Target, COMM domain-containing protein 3 from Bursaphelenchus (possibly one domain of it): MIEKELKELSKLNFDDIDDDLIENLSRELAVYFKDGNNKESLESYPEEYVKLFGALIVKSVASGVNPEKFEENLADIDKLSPLVTLYKEQFTHLKGGLETIGWKYPMFVDVDWKVSGVMETDSATGVKEPLVEMEFSSIPTGSTDVEKFKFYCTKRQIQDMQWKVKEAYNLLQKMSQQ

Starting minibinder, 70 residues: DDDDDEEDESESDRKIAKLIRFVLRFIIDYLESGGKDPGLVYFQIEEIYDSLEEMVESLDEEEEEEEEEE

Predicted starting complex, target first:
């Protein structure tokens, strides 16, 4: 479900956003999803928009949101019509790109989190370490239902995950450029 | 002896392994697909990385607020 992204959309001032920007960014995202080689083109756009509009598309495709439902989710925001057009044109292709080939592994859909920790103590001199409660969503192989699981992480654990994810990303880029 | 703290890191390793399995699964799927839609895969991995970065930033903000209170 893309409720977080929809809430962030409701906070934007679309009067400050040129229609050409959204159309051009939508096209560049579609190229990036297929090609992976034009990330520098995306860097010319506000990072906030790249992340938000990209996440709307990818999370919707991953969770199986059909084009009609995607249009309904964005119906109140006329300036996003280029994004809806992109989704209608690219949904089947992007969905095929996310599907597992040859092996039955869960398909990643989303990660949500919130800071969770002990509230302040009135007279404590020690600082209790806050935690993050992570929730991962995936679609198990052979299912249409989203499966969720939660666990708690410290800052150290999250930073270790960041490093491992970055190493995996770098390896993937090297392998794909061969 | 306070060995309980070290047992928490063993549970930490299991939690981290669950996340890494999703990331490694993406790499395996990409290789087996012949490299179809590489930017789509990069975007998903970057979303995971960016979410982890935001989590760290949120934890840092929480720590700063506790230190500056009174």
């Amino acid at each position: 479900m893309i409720e977080k992204e929809l809430k962030e959309l409701s906070k934007l001032n679309f009067d400050d956003i040129d229609d050409d920007l959204i159309e051009n960014l939508s096209r560049e995202l579609a190229v990036y999803f297929k090609d992976g080689n034009n990330k520098e083109s995306l860097e010319s756009y506000p990072e906030e928009y790249v992340k938000l509009f990209g996440a709307l598309i990818v999370k919707s495709v991953a969770s199986g949101v059909n084009p009609e439902k995607f249009e309904e989710n964005l119906a109140d925001i006329d300036k996003l019509s280029p994004l809806v057009t992109l989704y209608k044109e690219q949904f089947t292709h992007l969905k095929g790109g996310l599907e597992t080939i040859g092996w039955k592994y869960p398909m990643f859909v989303d990660v949500d989190w919130k800071v969770s920790g002990v509230m302040e103590t009135d007279s404590a001199t020690g600082v209790k370490e806050p935690l993050v409660e992570m929730e991962f969503s995936s679609i198990p192989t052979g299912s249409t239902d989203v499966e969720k699981f939660k666990f708690y992480c410290t800052k150290r654990q999250i930073q270790d995950m960041q490093w491992k994810v970055k190493e995996a990303y770098n390896l993937l880029q090297k392998m794909s450029q061969q | 002896d306070d060995d309980d703290d070290e047992e928490d890191e063993s549970e930490s390793d299991r939690k981290i392994a669950k996340l890494i399995r999703f990331v490694l699964r993406f790499i395996i799927d990409y290789l087996e697909s012949g490299g179809k839609d590489p930017g789509l895969v990069y975007f998903q991995i970057e979303e995971i990385y960016d979410s982890l970065e935001e989590m760290v930033e949120s934890l840092d903000e929480e720590e700063e607020e506790e230190e500056e209170e009174e």

The site combines target strands bearing Phe108, Trp113 and Phe136, a helix running from Lys155 to Ser176, and a patch around Phe33. The binder lies against it with two helices joined by a loop. All structures, and all verdicts on binding, come from computation rather than measurement. Each step mutates the parent, the best design so far.

## Step 1: position 31

Q: What does p.Leu31Tyr do in the binder's first helix?

A: It is predicted to be neutral, and the parent stays. Tyrosine rests against target Met175 as leucine does, suggesting room for a ring but little reward.

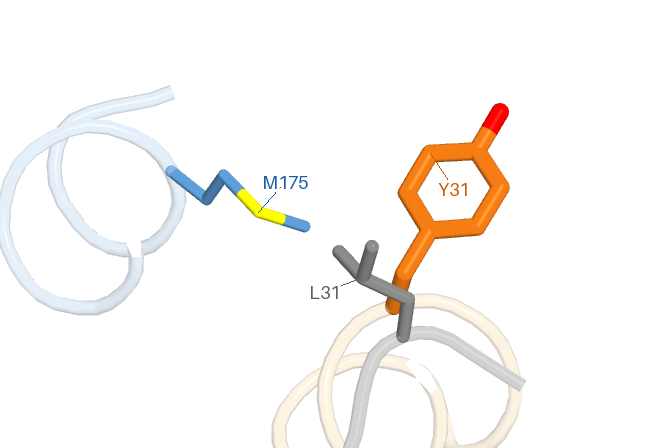
p.Leu31Tyr beside target Met175, with the old side chain gray, the new orange and target residues blue. In every panel, a dashed line is a polar contact in that particular model; the text counts only contacts that most of the models share.

## Step 2: positions 37 and 43

Q: How does p.Asp37Glu + p.Phe43Glu fare?

A: Predicted binding is about unchanged, so neither is kept. Glu37, in the binder's loop, preserves the hydrogen bond to target His93. Glu43, in the second helix, still meets target Phe33, Gly54 and Val58, and hydrogen-bonds to Ala55's backbone, perhaps offsetting the lost ring.

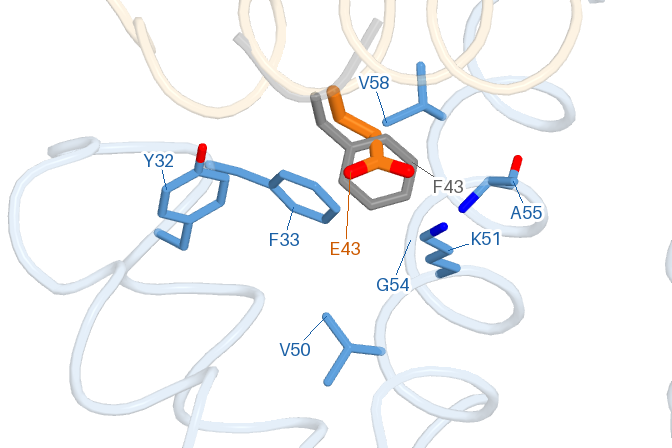
p.Phe43Glu with target Phe33, Gly54, Ala55 and Val58.

## Step 3: position 52

Q: What follows from p.Leu52Gln in the second helix?

A: It is predicted to weaken binding and is dropped. Leucine nestles against target Ile158, Met161 and Gln162, a largely greasy surface that probably suits an amide poorly. The mutant cannot be placed reliably, so its contacts are unknown.

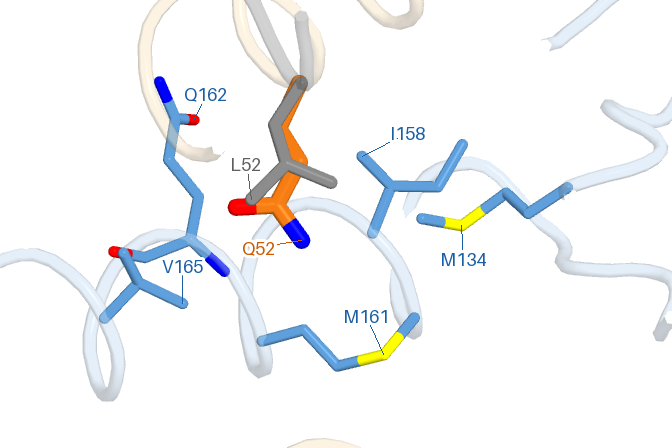
p.Leu52Gln with target Ile158, Met161 and Gln162.

## Step 4: positions 49 and 52

Q: And p.Tyr49Phe + p.Leu52His?

A: The pair is expected to hurt and is discarded. Binder Tyr49, which lies against target Gln162 and Lys166, loses its hydroxyl, while position 52 again turns polar. The modelled placement is uncertain, and either mutation could be responsible.

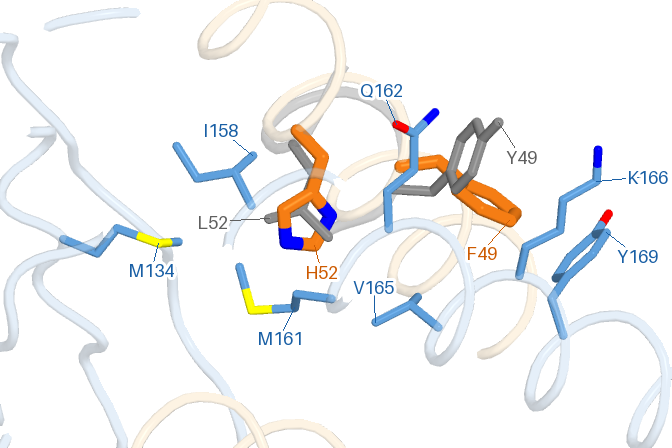
p.Tyr49Phe + p.Leu52His with target Ile158, Met161, Gln162 and Lys166.

## Step 5: positions 42 and 69

Q: What comes of p.Tyr42Leu + p.Glu69Ser?

A: Predicted binding is much stronger, and this becomes the parent. In the second helix, Leu42 keeps tyrosine's contacts with target Tyr169, Leu172 and Gln173, but gives up Tyr32, Gly36 and a hydrogen bond to Ser176. Binder Asp29 gains a hydrogen bond to target Thr141. Position 69 has no lasting contact either way. A smaller residue 42 may let the binder settle better, but neither mutation is tested alone.

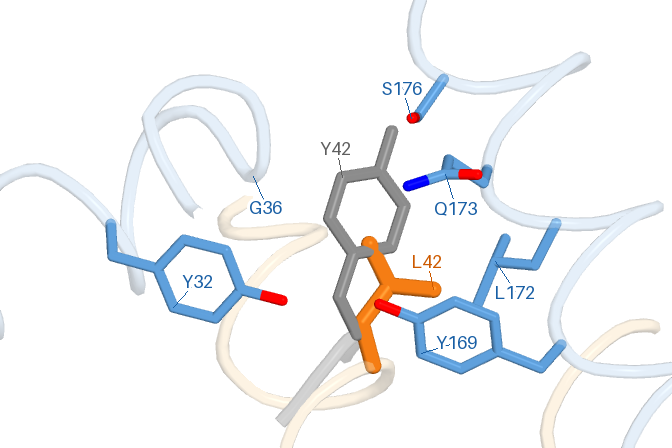
p.Tyr42Leu with target Tyr32, Tyr169, Leu172, Gln173 and Ser176.

## Step 6: position 25

Q: How does p.Arg25Phe in the first helix compare?

A: It is inferior by the score and is set aside. Arginine lies against target Pro106, whereas phenylalanine meets Tyr105. Binder Phe26 also leaves Pro106, and binder Asp29 loses its bond to target Thr141, suggesting a poorer fit along this target loop.

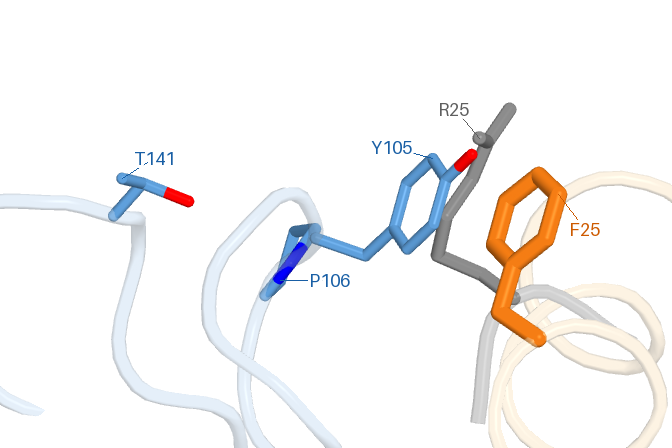
p.Arg25Phe with target Tyr105, Pro106 and Thr141.

## Step 7: positions 31 and 46

Q: What happens with p.Leu31Met + p.Glu46Asp?

A: The pair is predicted to weaken binding greatly, so the parent stands. Met31 still touches target Met175. Asp46, in the second helix, stays against target Tyr169 but loses glutamate's salt bridge to Lys39. Its shorter reach is a plausible cause, though not an isolated one.

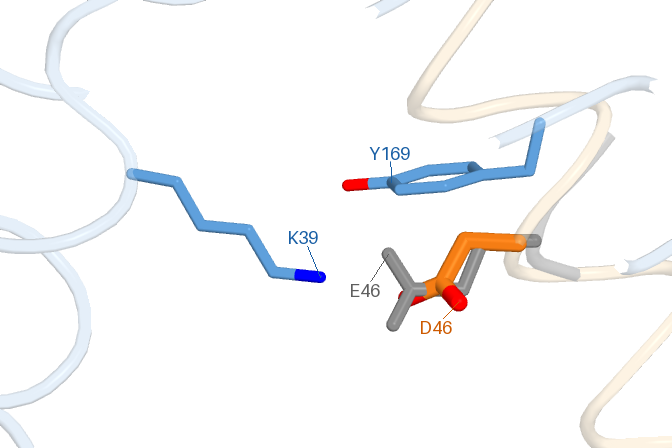
p.Glu46Asp with target Lys39 and Tyr169.

## Step 8: position 31

Q: What about p.Leu31Arg?

A: It is predicted to be beneficial and joins the parent. Arginine keeps the contact with target Met175, while binder Ile27 gains target Leu171 and Met175. Its long stem can lie on a nonpolar surface with the charge in water, and positive charge may suit so acidic a binder. Both explanations are inferences.

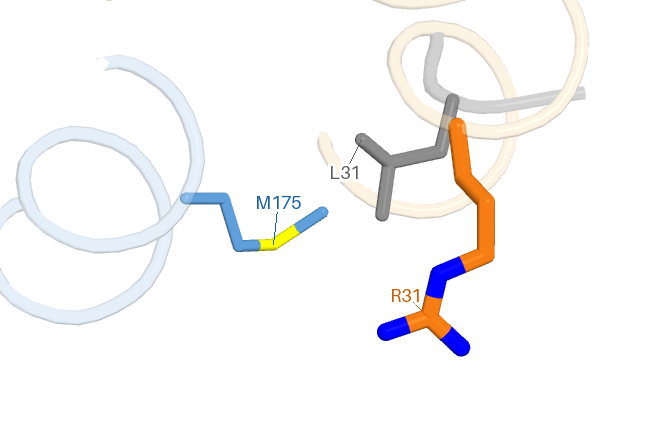
p.Leu31Arg beside target Met175.

## Step 9: positions 38 and 67

Q: Where does p.Pro38Leu + p.Glu67Ala lead?

A: Predicted binding is much weaker, and both are dropped. Proline, starting the second helix, touches target Lys34, Asp35 and Ser176. Leucine keeps Ser176 but trades the others for Leu172. Position 67 makes no persistent contact before or after. Proline's rigidity may matter, though the pairing leaves that open.

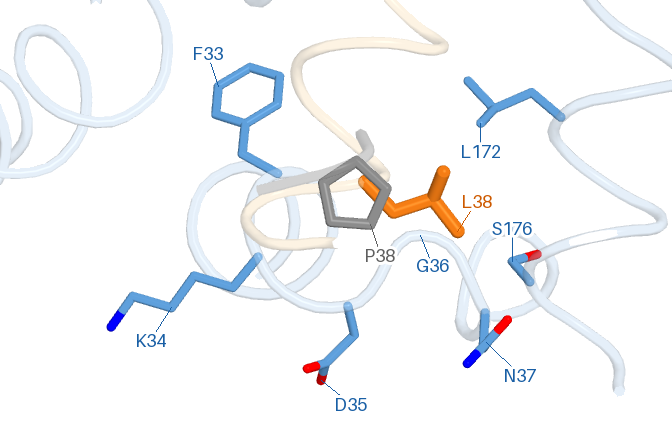
p.Pro38Leu with target Lys34, Asp35, Leu172 and Ser176.

## Step 10: positions 29 and 37

Q: What is the effect of p.Asp29Asn + p.Asp37Asn?

A: Exchanging these acids for amides is expected to hurt badly, and the parent remains. In the first helix, residue 29 leaves target Tyr105, Pro106 and Thr141 to hydrogen-bond with Thr100. Residue 37, which only grazes the target in the parent, now hydrogen-bonds to His93. Binder Lys18 loses its salt bridge to target Glu147.

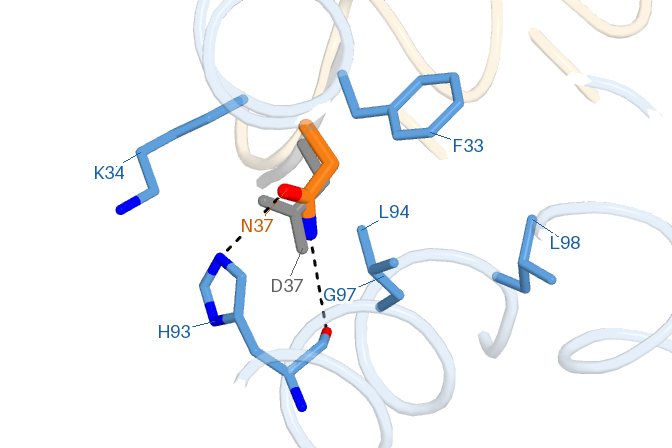
p.Asp37Asn with target Phe33, Lys34, His93 and Leu94.

## Step 11: position 29

Q: How does p.Asp29Tyr do?

A: It is predicted to be deleterious and is not kept. The ring retains target Tyr105 and Pro106 but lacks the hydrogen bond to Thr141. Binder Tyr30, Ser33 and Lys36 lose their contacts with target Tyr105, so aspartate may help align this stretch.

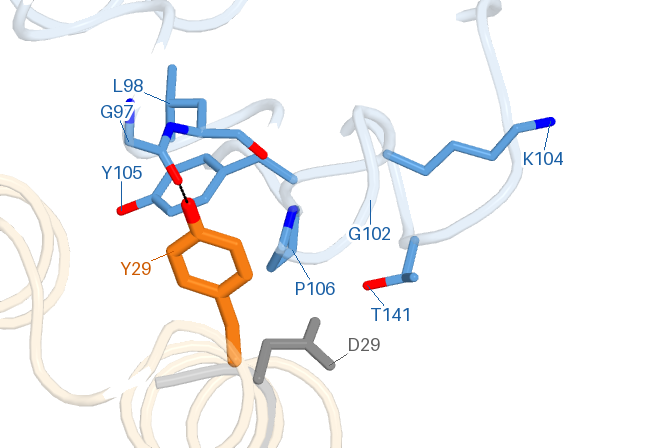
p.Asp29Tyr with target Tyr105, Pro106 and Thr141.

## Step 12: position 37

Q: What does p.Asp37Asn do alone?

A: It is far inferior by the score and is discarded, so it could account for step 10 by itself. Asparagine hydrogen-bonds to target His93 and touches Leu94 and Gly97, yet binder Lys15, Lys18 and Phe22 lose contacts elsewhere. Negative charge may matter here, consistent with glutamate's tolerance in step 2, but the local contacts do not explain the loss.

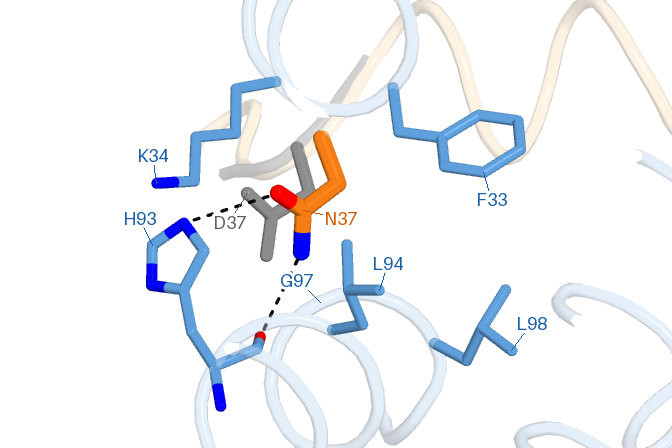
p.Asp37Asn with target His93, Leu94 and Gly97.

## Step 13: position 33

Q: What results from p.Ser33Asp, late in the first helix?

A: Predicted binding is far weaker, and serine stays. Its hydroxyl hydrogen-bonds to target Tyr105, whereas aspartate finds no steady partner. A small, uncharged group probably fits better here.

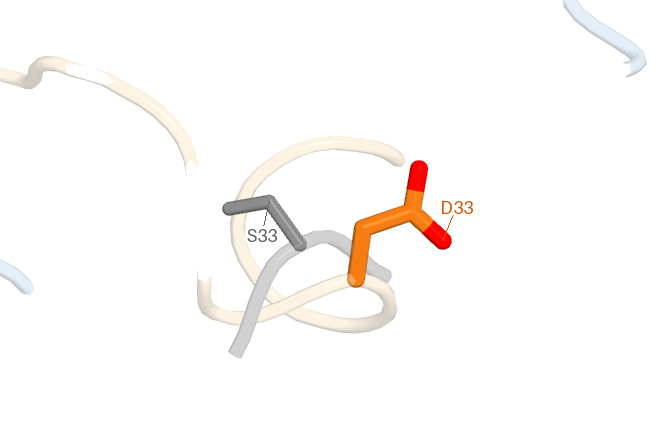
p.Ser33Asp, with the old binder laid onto the new pose and no target residue near enough to draw.

## Step 14: positions 30 and 32

Q: How does p.Tyr30Lys + p.Glu32Ser turn out?

A: It is predicted to be strongly deleterious and is dropped. Binder Tyr30 spans target Tyr105, Leu172, Met175 and Ser176, and lysine holds none of them. Position 32 has no regular contact in either form, making the lost ring the likelier, though unproven, cause.

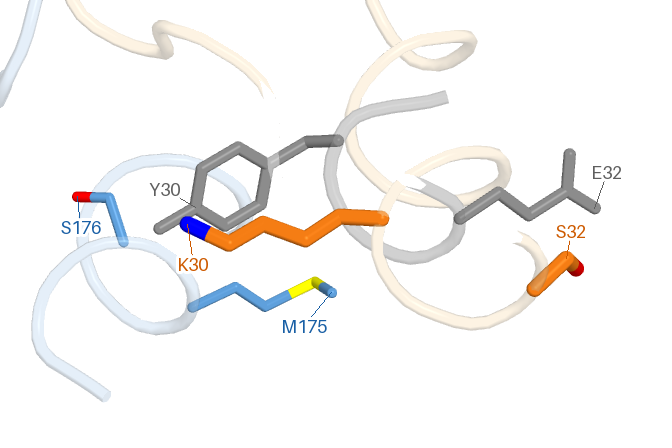
p.Tyr30Lys + p.Glu32Ser, with the old binder laid onto the new pose, near target Met175 and Ser176.

## Step 15: positions 27 and 59

Q: What does p.Ile27Val + p.Leu59Met bring?

A: It is expected to hurt considerably, leaving the parent in place. Val27, in the first helix, keeps target Ala168, Leu171, Leu172 and Met175. Met59, in the second, retains target Pro130, Val132 and Lys155 but exchanges Val115 for Leu131 and Thr154. Fit may suffer at either position, though the contacts show no clear cause.

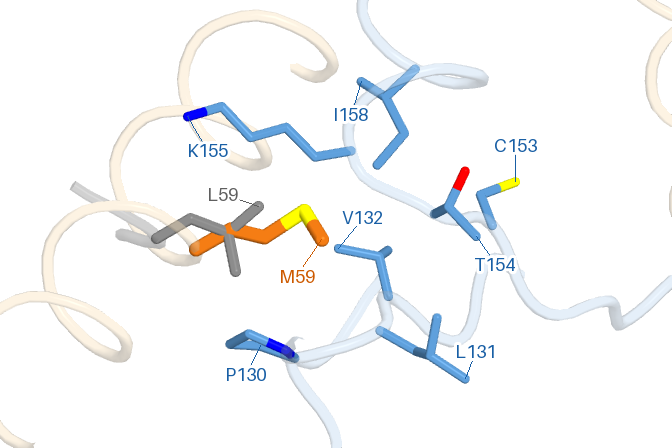
p.Leu59Met with target Pro130, Leu131, Val132, Thr154 and Lys155.

## Step 16: position 52

Q: What happens with p.Leu52Met?

A: It is predicted to weaken binding sharply and is not adopted. Methionine keeps leucine's partners and adds target Met134 and Val165, but binder Lys18, Leu19 and Phe22 lose contacts on the target's strands. Together with glutamine and histidine, this suggests that leucine's branched shape matters as well as its greasiness.

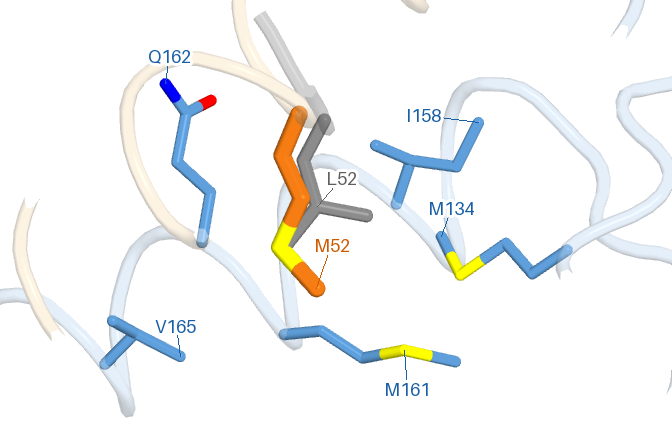
p.Leu52Met with target Met134, Ile158, Met161, Gln162 and Val165.

## Step 17: positions 25 and 50

Q: How does p.Arg25Lys + p.Asp50Thr compare?

A: Predicted binding is much weaker, so neither is retained. Lys25 merely brushes target Pro106 and Thr141. Thr50, in the second helix, escapes aspartate's closeness to the like-charged target Glu47 but forfeits its salt bridge to Lys51. Either loss could contribute.

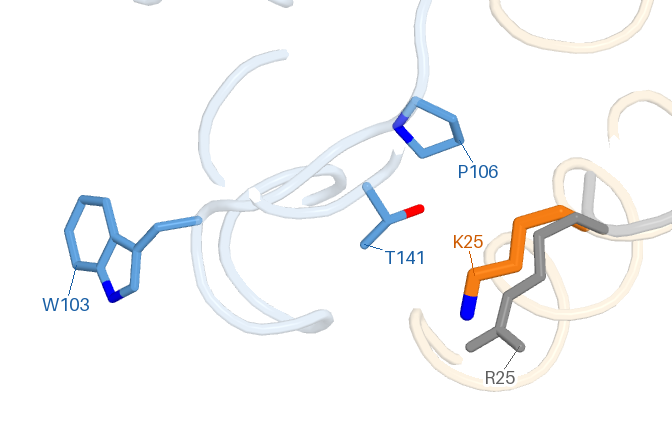
p.Arg25Lys with target Pro106 and Thr141.

## What the target wants

The best design carries p.Leu31Arg + p.Tyr42Leu + p.Glu69Ser and is far superior to the start by the score, with a confidently modelled interface.

Final sequence: DDDDDEEDESESDRKIAKLIRFVLRFIIDYRESGGKDPGLVLFQIEEIYDSLEEMVESLDEEEEEEEESE

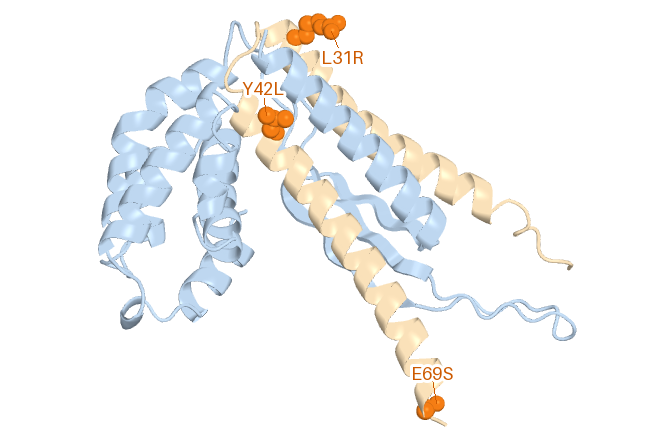
The final complex, with the target pale blue, the binder pale orange and side chains that differ from the start as orange spheres.

The predictions favor a nonpolar core on both binder helices. Leu19, Phe22, Ile48 and Met55 cover the target's strands, although they were never varied. Ile27, Tyr30, Leu42 and Leu52 line the target helix from Ile158 to Ser176, and Leu59 sits by target Pro130 and Val132. Leucine is preferred at 52, while the support for an aromatic 30 and a compact 42 comes from paired mutations.

Around that core, the predictions favor binder Arg31 beside target Met175, and binder Arg25, Asp29 and Ser33 along the target's Tyr105 and Pro106. They also favor an acid at binder 37 and, less certainly, Pro38 and the salt bridges from binder Glu46 and Asp50 to target Lys39 and Lys51.

Avoid polar residues or methionine at binder 52, aromatic rings at 25 and 29, aspartate at 33 and asparagine at 37. Extra local contacts deserve caution when contacts elsewhere disappear with them.